Antibody recognition of a cyanobacterial DUF3143 protein

The target was a DUF3143 domain-containing protein from Cyanobacteriota, possibly a single domain of it. Its binding site consisted mostly of loops, with contributions from helix and strand.

Target sequence: MATLPPAPTPLYNHPLPALEAWLRQLGASQSRSNVAHWDLHRPEWSARIEMEVEELRVSWHQEGRTTARQFPYGLSRADVEAAILAGP

Starting antibody Fv: VH: QVQLVQSGAEVKKPGSSVKVSCKASGGSLSHLFFSWVRQAPGQGLEYLGWIDLYDGNTKYNEKFKGRVTITADKSTSTAYMELSSLRSEDTAVYYCARTKPLPGNYGVSIDYWGQGTMVTVSS VL: DVVMTQSPLSLPVTLGQPASISCRSSQSLVNSYGYTLLYWFQQRPGQSPRRLIYKASDLDSGVPDRFSGSGSGTDFTLKISRVEAEDVGVYYCMQAIQEPPTFGQGTKLEIK

Predicted starting complex, target first:
């Protein structure tokens, strides 16, 4: 069942399959070497999204620079999505 | 560092209610979760429930559902736990704890505890 | 509820010697991403609990490296390589795989 909760729903209130479906809808691909890692490629940057135990970690890479942020699972999916897609 | 300061000790009669407070200060307070855990004298730890301070969502241990109410005041960064219909076996130290939700509807992670509040229920 | 069973319940140790505490769960604590949702807390006499270890083996910030955690699945161990006087207290394991979180009965560590 891949139905997403409403966008304002906090990430912790998503079943894991819904979080995976969400990341796929963003265009991210699950890493073959670590199922908690997701890779998102955009024209001007790429990002590694890591579903860690206590937070979602995002590392953006652009033009040889790396920027990272950590998102508690208490944040809404809408807010985290906007932050990821805004890029570095 | 987040600090959690709880209200003072209480002595209550059976059948009454108690409300314990837990105020958070320091660190990042913008998206706090609080858990409540109790410890009867000489006994182990027993989980009561949690609250998301931001939107008021709660989850209770079913053992206590109906008797425990967890609330929060975001403007003061304070969580409250109220236990009703008190019995002598509710005598315990009640702890609040900072809690981090886990993804996928698993439980919660507890990483920092308040000083505890002794609640004594005696006739 | 997931049942958490600790052994021993009482652990007298000579200063400077190692200590080992066992925790067993009634079901696997591994989530679908392979993380083990097992925690260790220390409660010194008269104090509130303090987290020592999360994810079965990761030390919390500020915890001395003489503490280590190991295990997977259902069997877990907390080790202290050299016990110091400040290590006296009760140690609890906790699971976070299933609501409600549940704790072991505690292991009281004492200096003999």

The site included Pro10 and Tyr12, a hydrophobic Val53 between the acidic Glu52 and Glu54, and Tyr73 and Gly74. Antibody residues are marked heavy or light and numbered sequentially along each chain; unmarked residues belong to the target. All structures and binding outcomes were computed, and none came from an assay. Each mutant was made from, and compared with, the best design so far, called the incumbent.

1. Heavy Ser109Asn changed a CDR-H3 serine that lay against Glu54 and hydrogen-bonded to it. The mutant was predicted to bind worse. Asparagine kept the hydrogen bond but lost the packing, suggesting that the smaller serine fitted better.

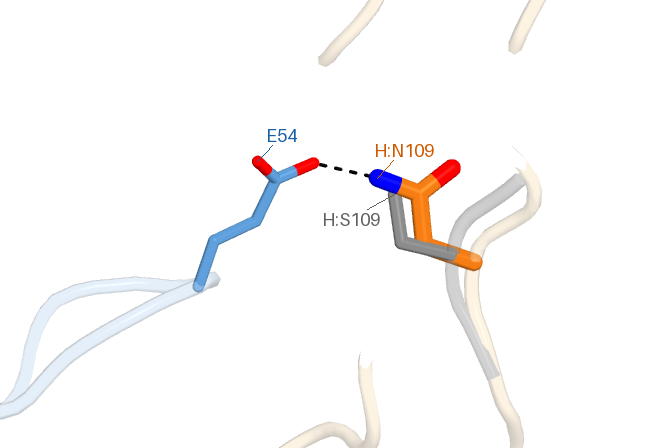
Heavy Ser109Asn beside Glu54, with the old side chain gray, the new one orange and target residues blue. Dashes in these pictures mark polar contacts in a single prediction; a bond that most other predictions lack is treated as absent in the text.

2. Light Tyr54Phe removed the hydroxyl from a framework residue that only grazed Glu54. Computed binding was on par with that of the incumbent, which was retained. Phenylalanine was equally peripheral, so the hydroxyl probably contributed little.

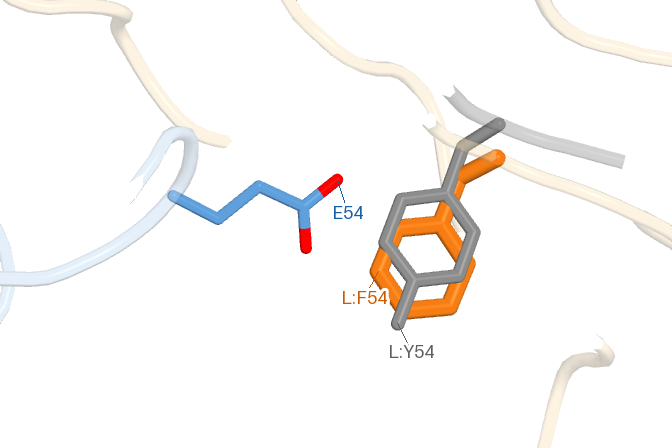
Light Tyr54Phe beside target Glu54.

3. Light Tyr35Ile replaced a CDR-L1 tyrosine that rested on Ala36, Glu52 and Val53 and hydrogen-bonded to Glu52 and the Met51 backbone. In the model, this appeared to compromise binding. Isoleucine merely brushed Val53, and light Lys55 lost its salt bridge to Glu52. A short, branched side chain probably could not cover the same surface as the ring.

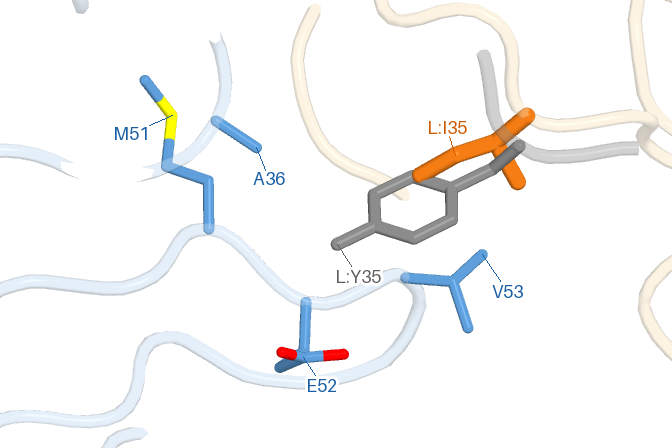
Light Tyr35Ile with target Ala36, Met51, Glu52 and Val53.

4. Light Lys55Met altered a CDR-L2 lysine that formed a salt bridge with Glu52 and packed against Val53. The mutant was expected to bind less strongly than the incumbent. Methionine preserved the Val53 contact, but the salt bridge vanished and light Tyr35 left Ala36. The missing positive charge was the likely cause.

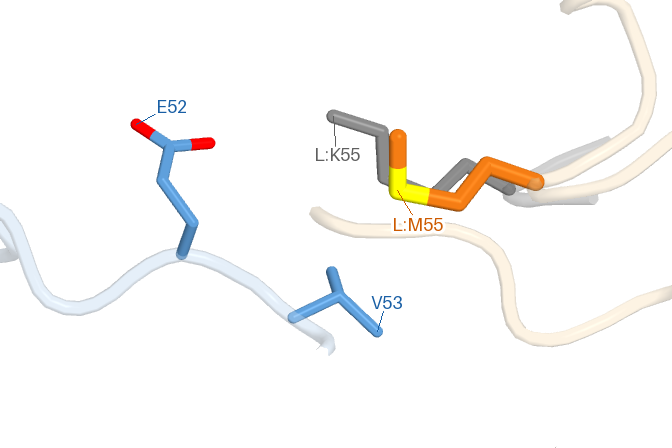
Light Lys55Met with target Glu52 and Val53.

5. Heavy Phe33Tyr added a hydroxyl to a CDR-H1 ring lying against Tyr12. The antibody became neither tighter nor weaker in predicted binding, and the incumbent stood. Tyrosine additionally touched Gly74 and hydrogen-bonded to its backbone, while heavy Leu102 reached Glu54. Losses may have cancelled these gains: heavy Asn57 gave up its hydrogen bond to Tyr12, and heavy Pro101 its contact with Tyr73.

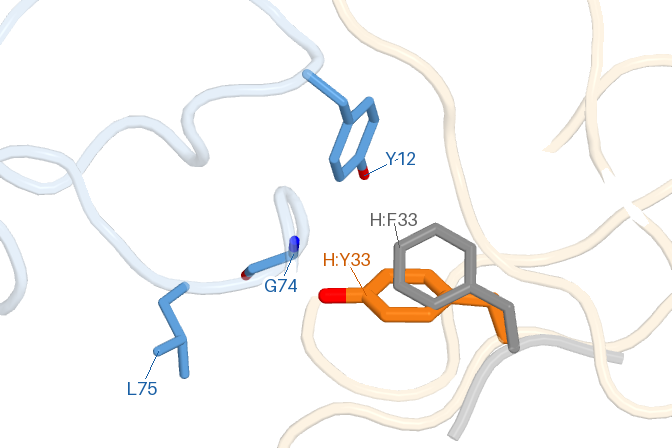
Heavy Phe33Tyr with target Tyr12, Gly74 and Leu75.

6. Heavy Phe33Val + heavy Asp55Val replaced that ring on Tyr12 and a CDR-H2 aspartate that skimmed Pro10 and Tyr12. The mutant was predicted to bind better and became the incumbent. Heavy Val33 made no steady contact, but heavy Val55 settled against Pro10, and heavy Asp52 against Tyr12. A nonpolar neighbour may have suited the proline, although neither mutation was tested alone.

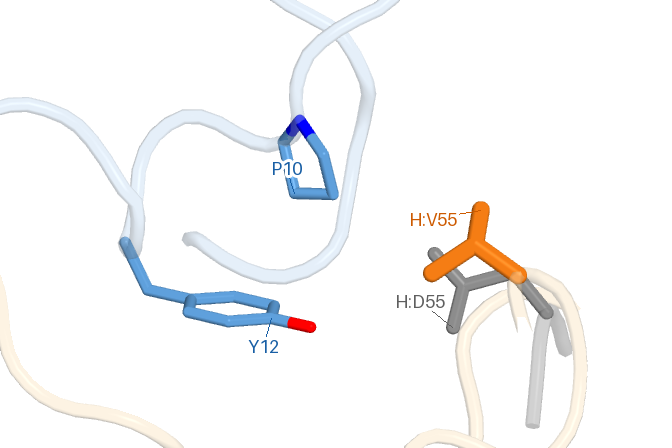
Heavy Asp55Val with target Pro10 and Tyr12.

7. Heavy Asn105Gly removed a CDR-H3 side chain at the fringe of Tyr12, Asn13, His14 and Pro15. Modelled binding was comparable to the incumbent's, and the mutation was not kept. Glycine remained in faint contact with Tyr12 and His14, so the amide had probably added little.

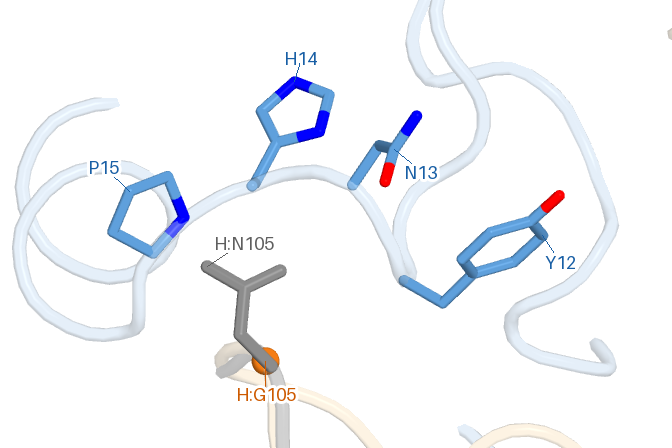
Heavy Asn105Gly with target Tyr12, Asn13, His14 and Pro15.

8. Heavy Asp52Glu lengthened a CDR-H2 side chain that both packed against Tyr12 and hydrogen-bonded to it. This appeared to compromise predicted binding severely. Glutamate retained the packing but not the hydrogen bond. Since the charge was unchanged, the extra methylene probably misplaced the carboxylate.

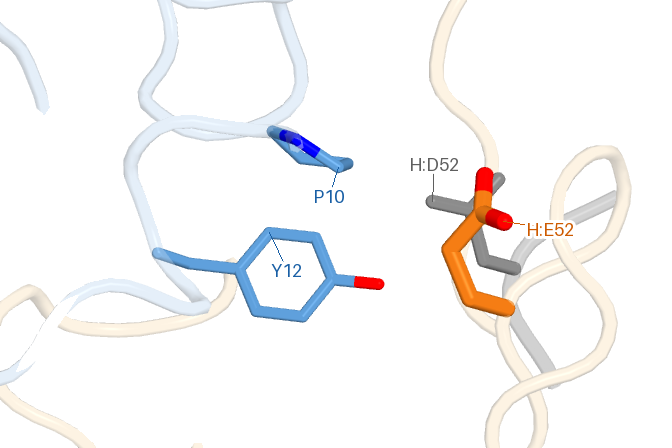
Heavy Asp52Glu with target Pro10 and Tyr12.

9. Light Tyr33Asp replaced a CDR-L1 tyrosine that nestled among Leu16, Val35, Ala36 and Met51 and hydrogen-bonded to Glu20. The mutant was expected to bind far less strongly than the incumbent. Its pose was too uncertain for contacts to be assigned. On chemical grounds, a small anion would be ill suited to a hydrophobic patch bordered by a glutamate.

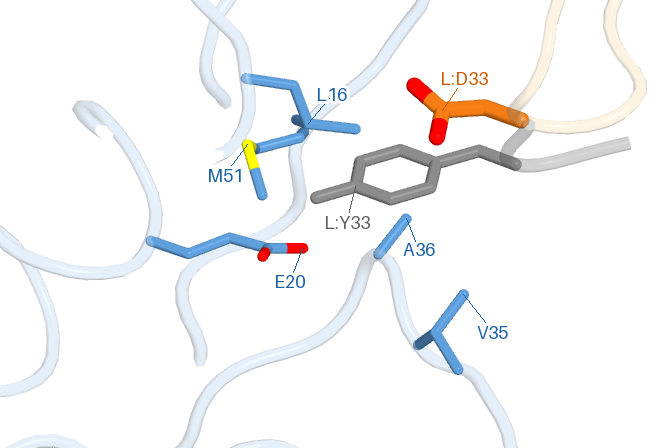
Light Tyr33Asp with target Leu16, Glu20, Val35, Ala36 and Met51.

10. Light Tyr35Trp + light Leu37Tyr changed two CDR-L1 residues. The tyrosine had covered Ala36, Glu52 and Val53 and hydrogen-bonded to the Met51 backbone; the leucine had scarcely reached Val53. Computed binding became neither tighter nor weaker, leaving the incumbent in place. Light Trp35 lay across Met51, Glu52 and Val53 without the hydrogen bond, and light Tyr37 met Val53. Either another aromatic ring sufficed or the second mutation made up for a loss.

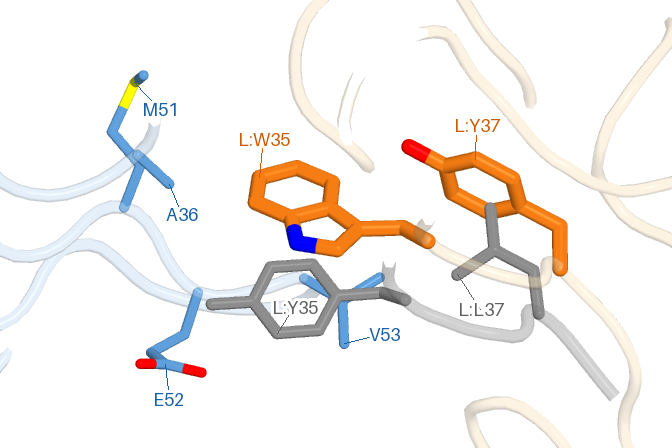
Light Tyr35Trp + light Leu37Tyr with target Ala36, Met51, Glu52 and Val53.

11. Light Lys55Met was made again, now alongside the two heavy-chain valines, where the lysine still engaged Glu52 and Val53. The mutant was predicted to bind far worse. As before, Val53 packing survived, while the salt bridge and the contact of light Tyr35 with Ala36 disappeared. This again implicated the charge, though the contacts did not explain the larger penalty.

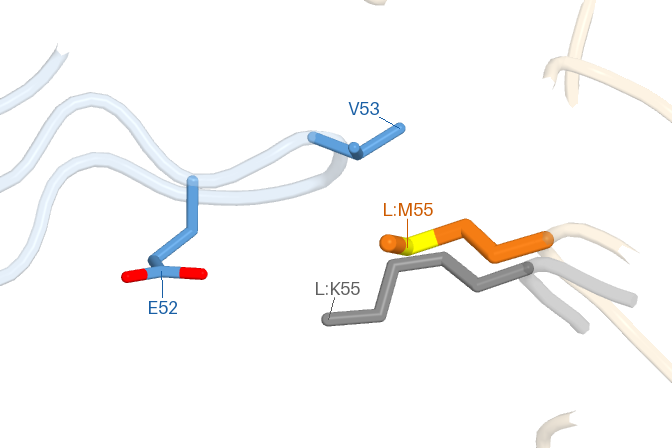
Light Lys55Met beside target Glu52 and Val53.

12. Heavy Val55Tyr enlarged the residue resting on Pro10. Modelled binding was level with that of the incumbent, so valine stayed. Tyrosine kept the Pro10 contact and added a hydrogen bond to the Pro8 backbone. Packing against Pro10, which both residues offered, perhaps mattered more than the added bond.

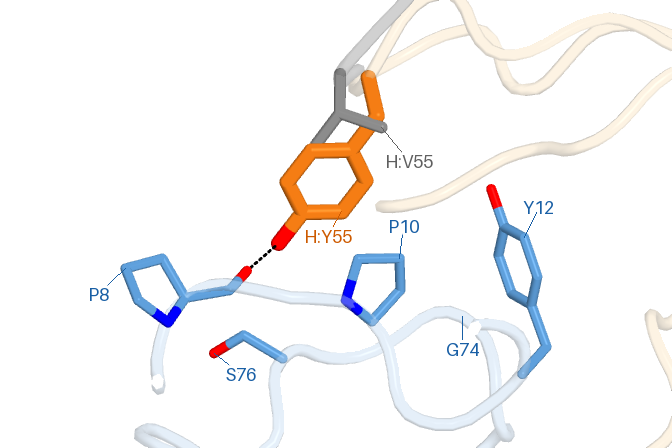
Heavy Val55Tyr with target Pro8, Pro10, Tyr12, Gly74 and Ser76.

13. Heavy Pro103Met replaced a CDR-H3 proline that touched Tyr73. The mutation appeared to boost predicted binding and was carried forward. Methionine reached Met51 and Val53 as well as Tyr73, and its backbone hydrogen-bonded to that of Val53. Unlike proline, methionine has a backbone NH and a long, flexible side chain. These probably outweighed the losses, which included a backbone hydrogen bond between heavy Gly104 and His14.

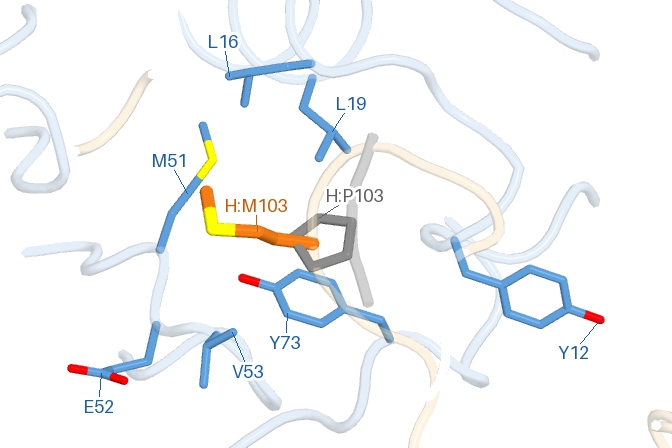
Heavy Pro103Met with target residues including Met51, Val53 and Tyr73.

14. Heavy Met103Pro + heavy Tyr106Ser exchanged the methionine on Met51, Val53 and Tyr73, together with a CDR-H3 tyrosine that had no lasting target contact. The mutant was expected to bind less strongly than the incumbent. Proline touched only Tyr73 and serine made no stable contact, although heavy Gly104 regained its bond to His14. The lost packing and Val53 hydrogen bond offered a plausible reason, but this mutant alone could not separate the two mutations.

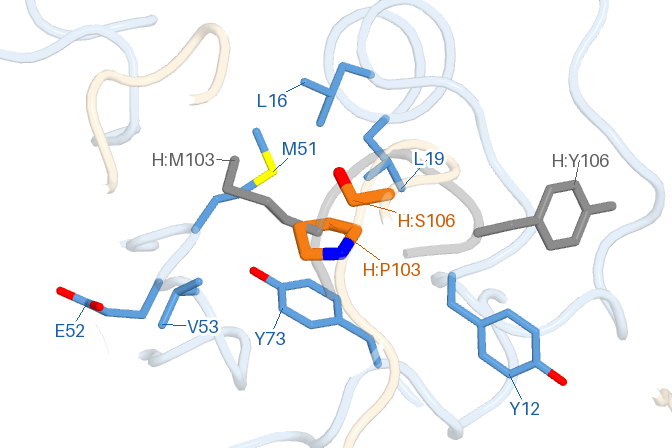
Heavy Met103Pro + heavy Tyr106Ser with target residues including Met51, Val53 and Tyr73.

15. Heavy Tyr106Ser alone replaced the same noncontacting tyrosine, with heavy Met103 in place. The antibody became a tighter binder in the prediction and took over as the incumbent. Serine also had no steady target contact, but neighbouring heavy Asn105 gained a backbone-to-backbone hydrogen bond with Tyr12, suggesting an indirect effect on loop shape. The preceding mutant's loss was therefore attributable to the proline.

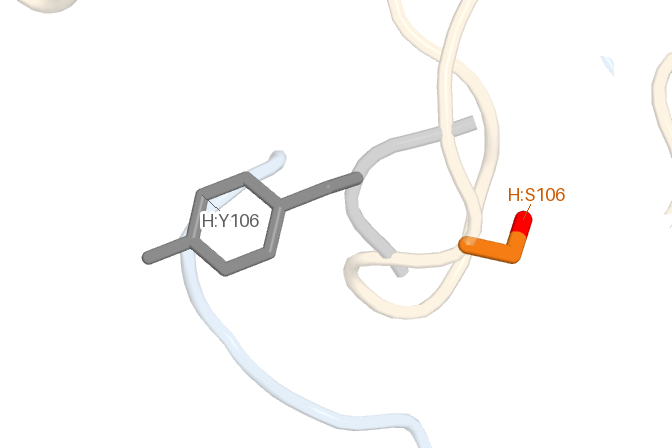
Heavy Tyr106Ser, with the old binder laid onto the new pose and no target residue near enough to draw.

16. Light Tyr35Lys replaced the tyrosine that now spanned Ala36, Met51, Glu52 and Val53 and hydrogen-bonded to the Met51 backbone. The mutant was predicted to bind worse and was set aside. Lysine touched only Val53 and formed no salt bridge with Glu52. Together with the isoleucine and tryptophan mutants, this suggested a preference for a broad aromatic face.

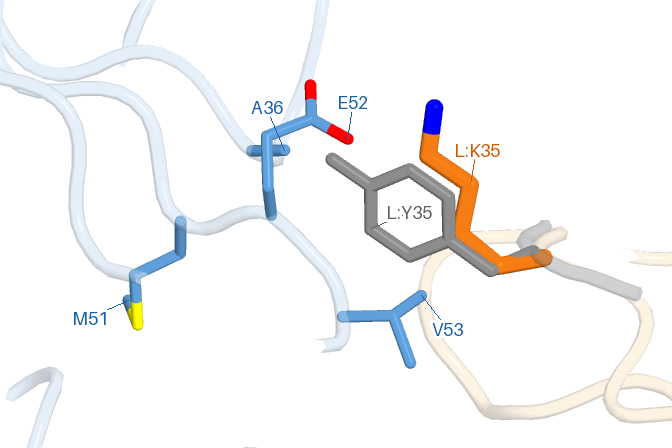
Light Tyr35Lys with target Ala36, Met51, Glu52 and Val53.

The best design of the series was mutant 15, carrying heavy Phe33Val + Asp55Val + Pro103Met + Tyr106Ser with an unchanged light chain. It was predicted to bind far better than the starting antibody, and its interface was modelled with confidence.

Final sequence: VH: QVQLVQSGAEVKKPGSSVKVSCKASGGSLSHLVFSWVRQAPGQGLEYLGWIDLYVGNTKYNEKFKGRVTITADKSTSTAYMELSSLRSEDTAVYYCARTKPLMGNSGVSIDYWGQGTMVTVSS VL: DVVMTQSPLSLPVTLGQPASISCRSSQSLVNSYGYTLLYWFQQRPGQSPRRLIYKASDLDSGVPDRFSGSGSGTDFTLKISRVEAEDVGVYYCMQAIQEPPTFGQGTKLEIK

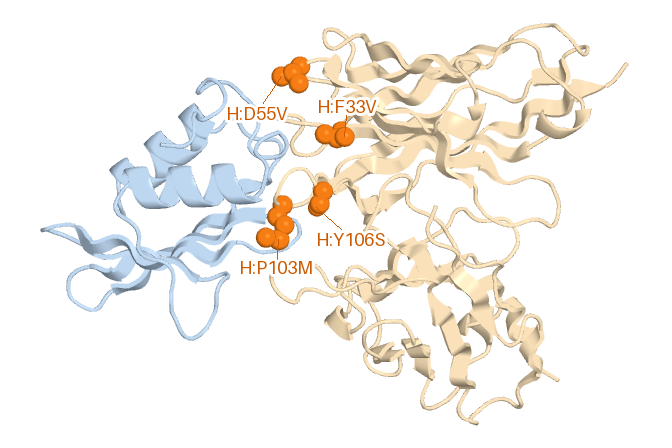
The whole final complex, with the target pale blue, the binder pale orange and side chains that differ from the start as orange spheres.

In the light chain, the predictions favored aromatic packing combined with complementary charge. Light Tyr33 covered the hydrophobic patch around Leu16 while hydrogen-bonding to Glu20, and an aromatic ring at light 35 covered the stretch from Met51 to Val53. Light Lys55 paired with Glu52, and light Arg51, which was never varied, with Glu54.

In the heavy chain, they favored short polar partners, heavy Asp52 for Tyr12 and heavy Ser109 for Glu54, and a methionine at heavy 103 that supplied both hydrophobic reach and a backbone hydrogen bond. Valine or tyrosine at heavy 55 served about equally against Pro10, heavy 33 needed no ring when paired with heavy Val55, and serine was preferred to tyrosine at heavy 106. The changes to avoid were removing the rings at light 33 or 35, neutralizing light Lys55, lengthening the short polar side chains, and returning proline to heavy 103.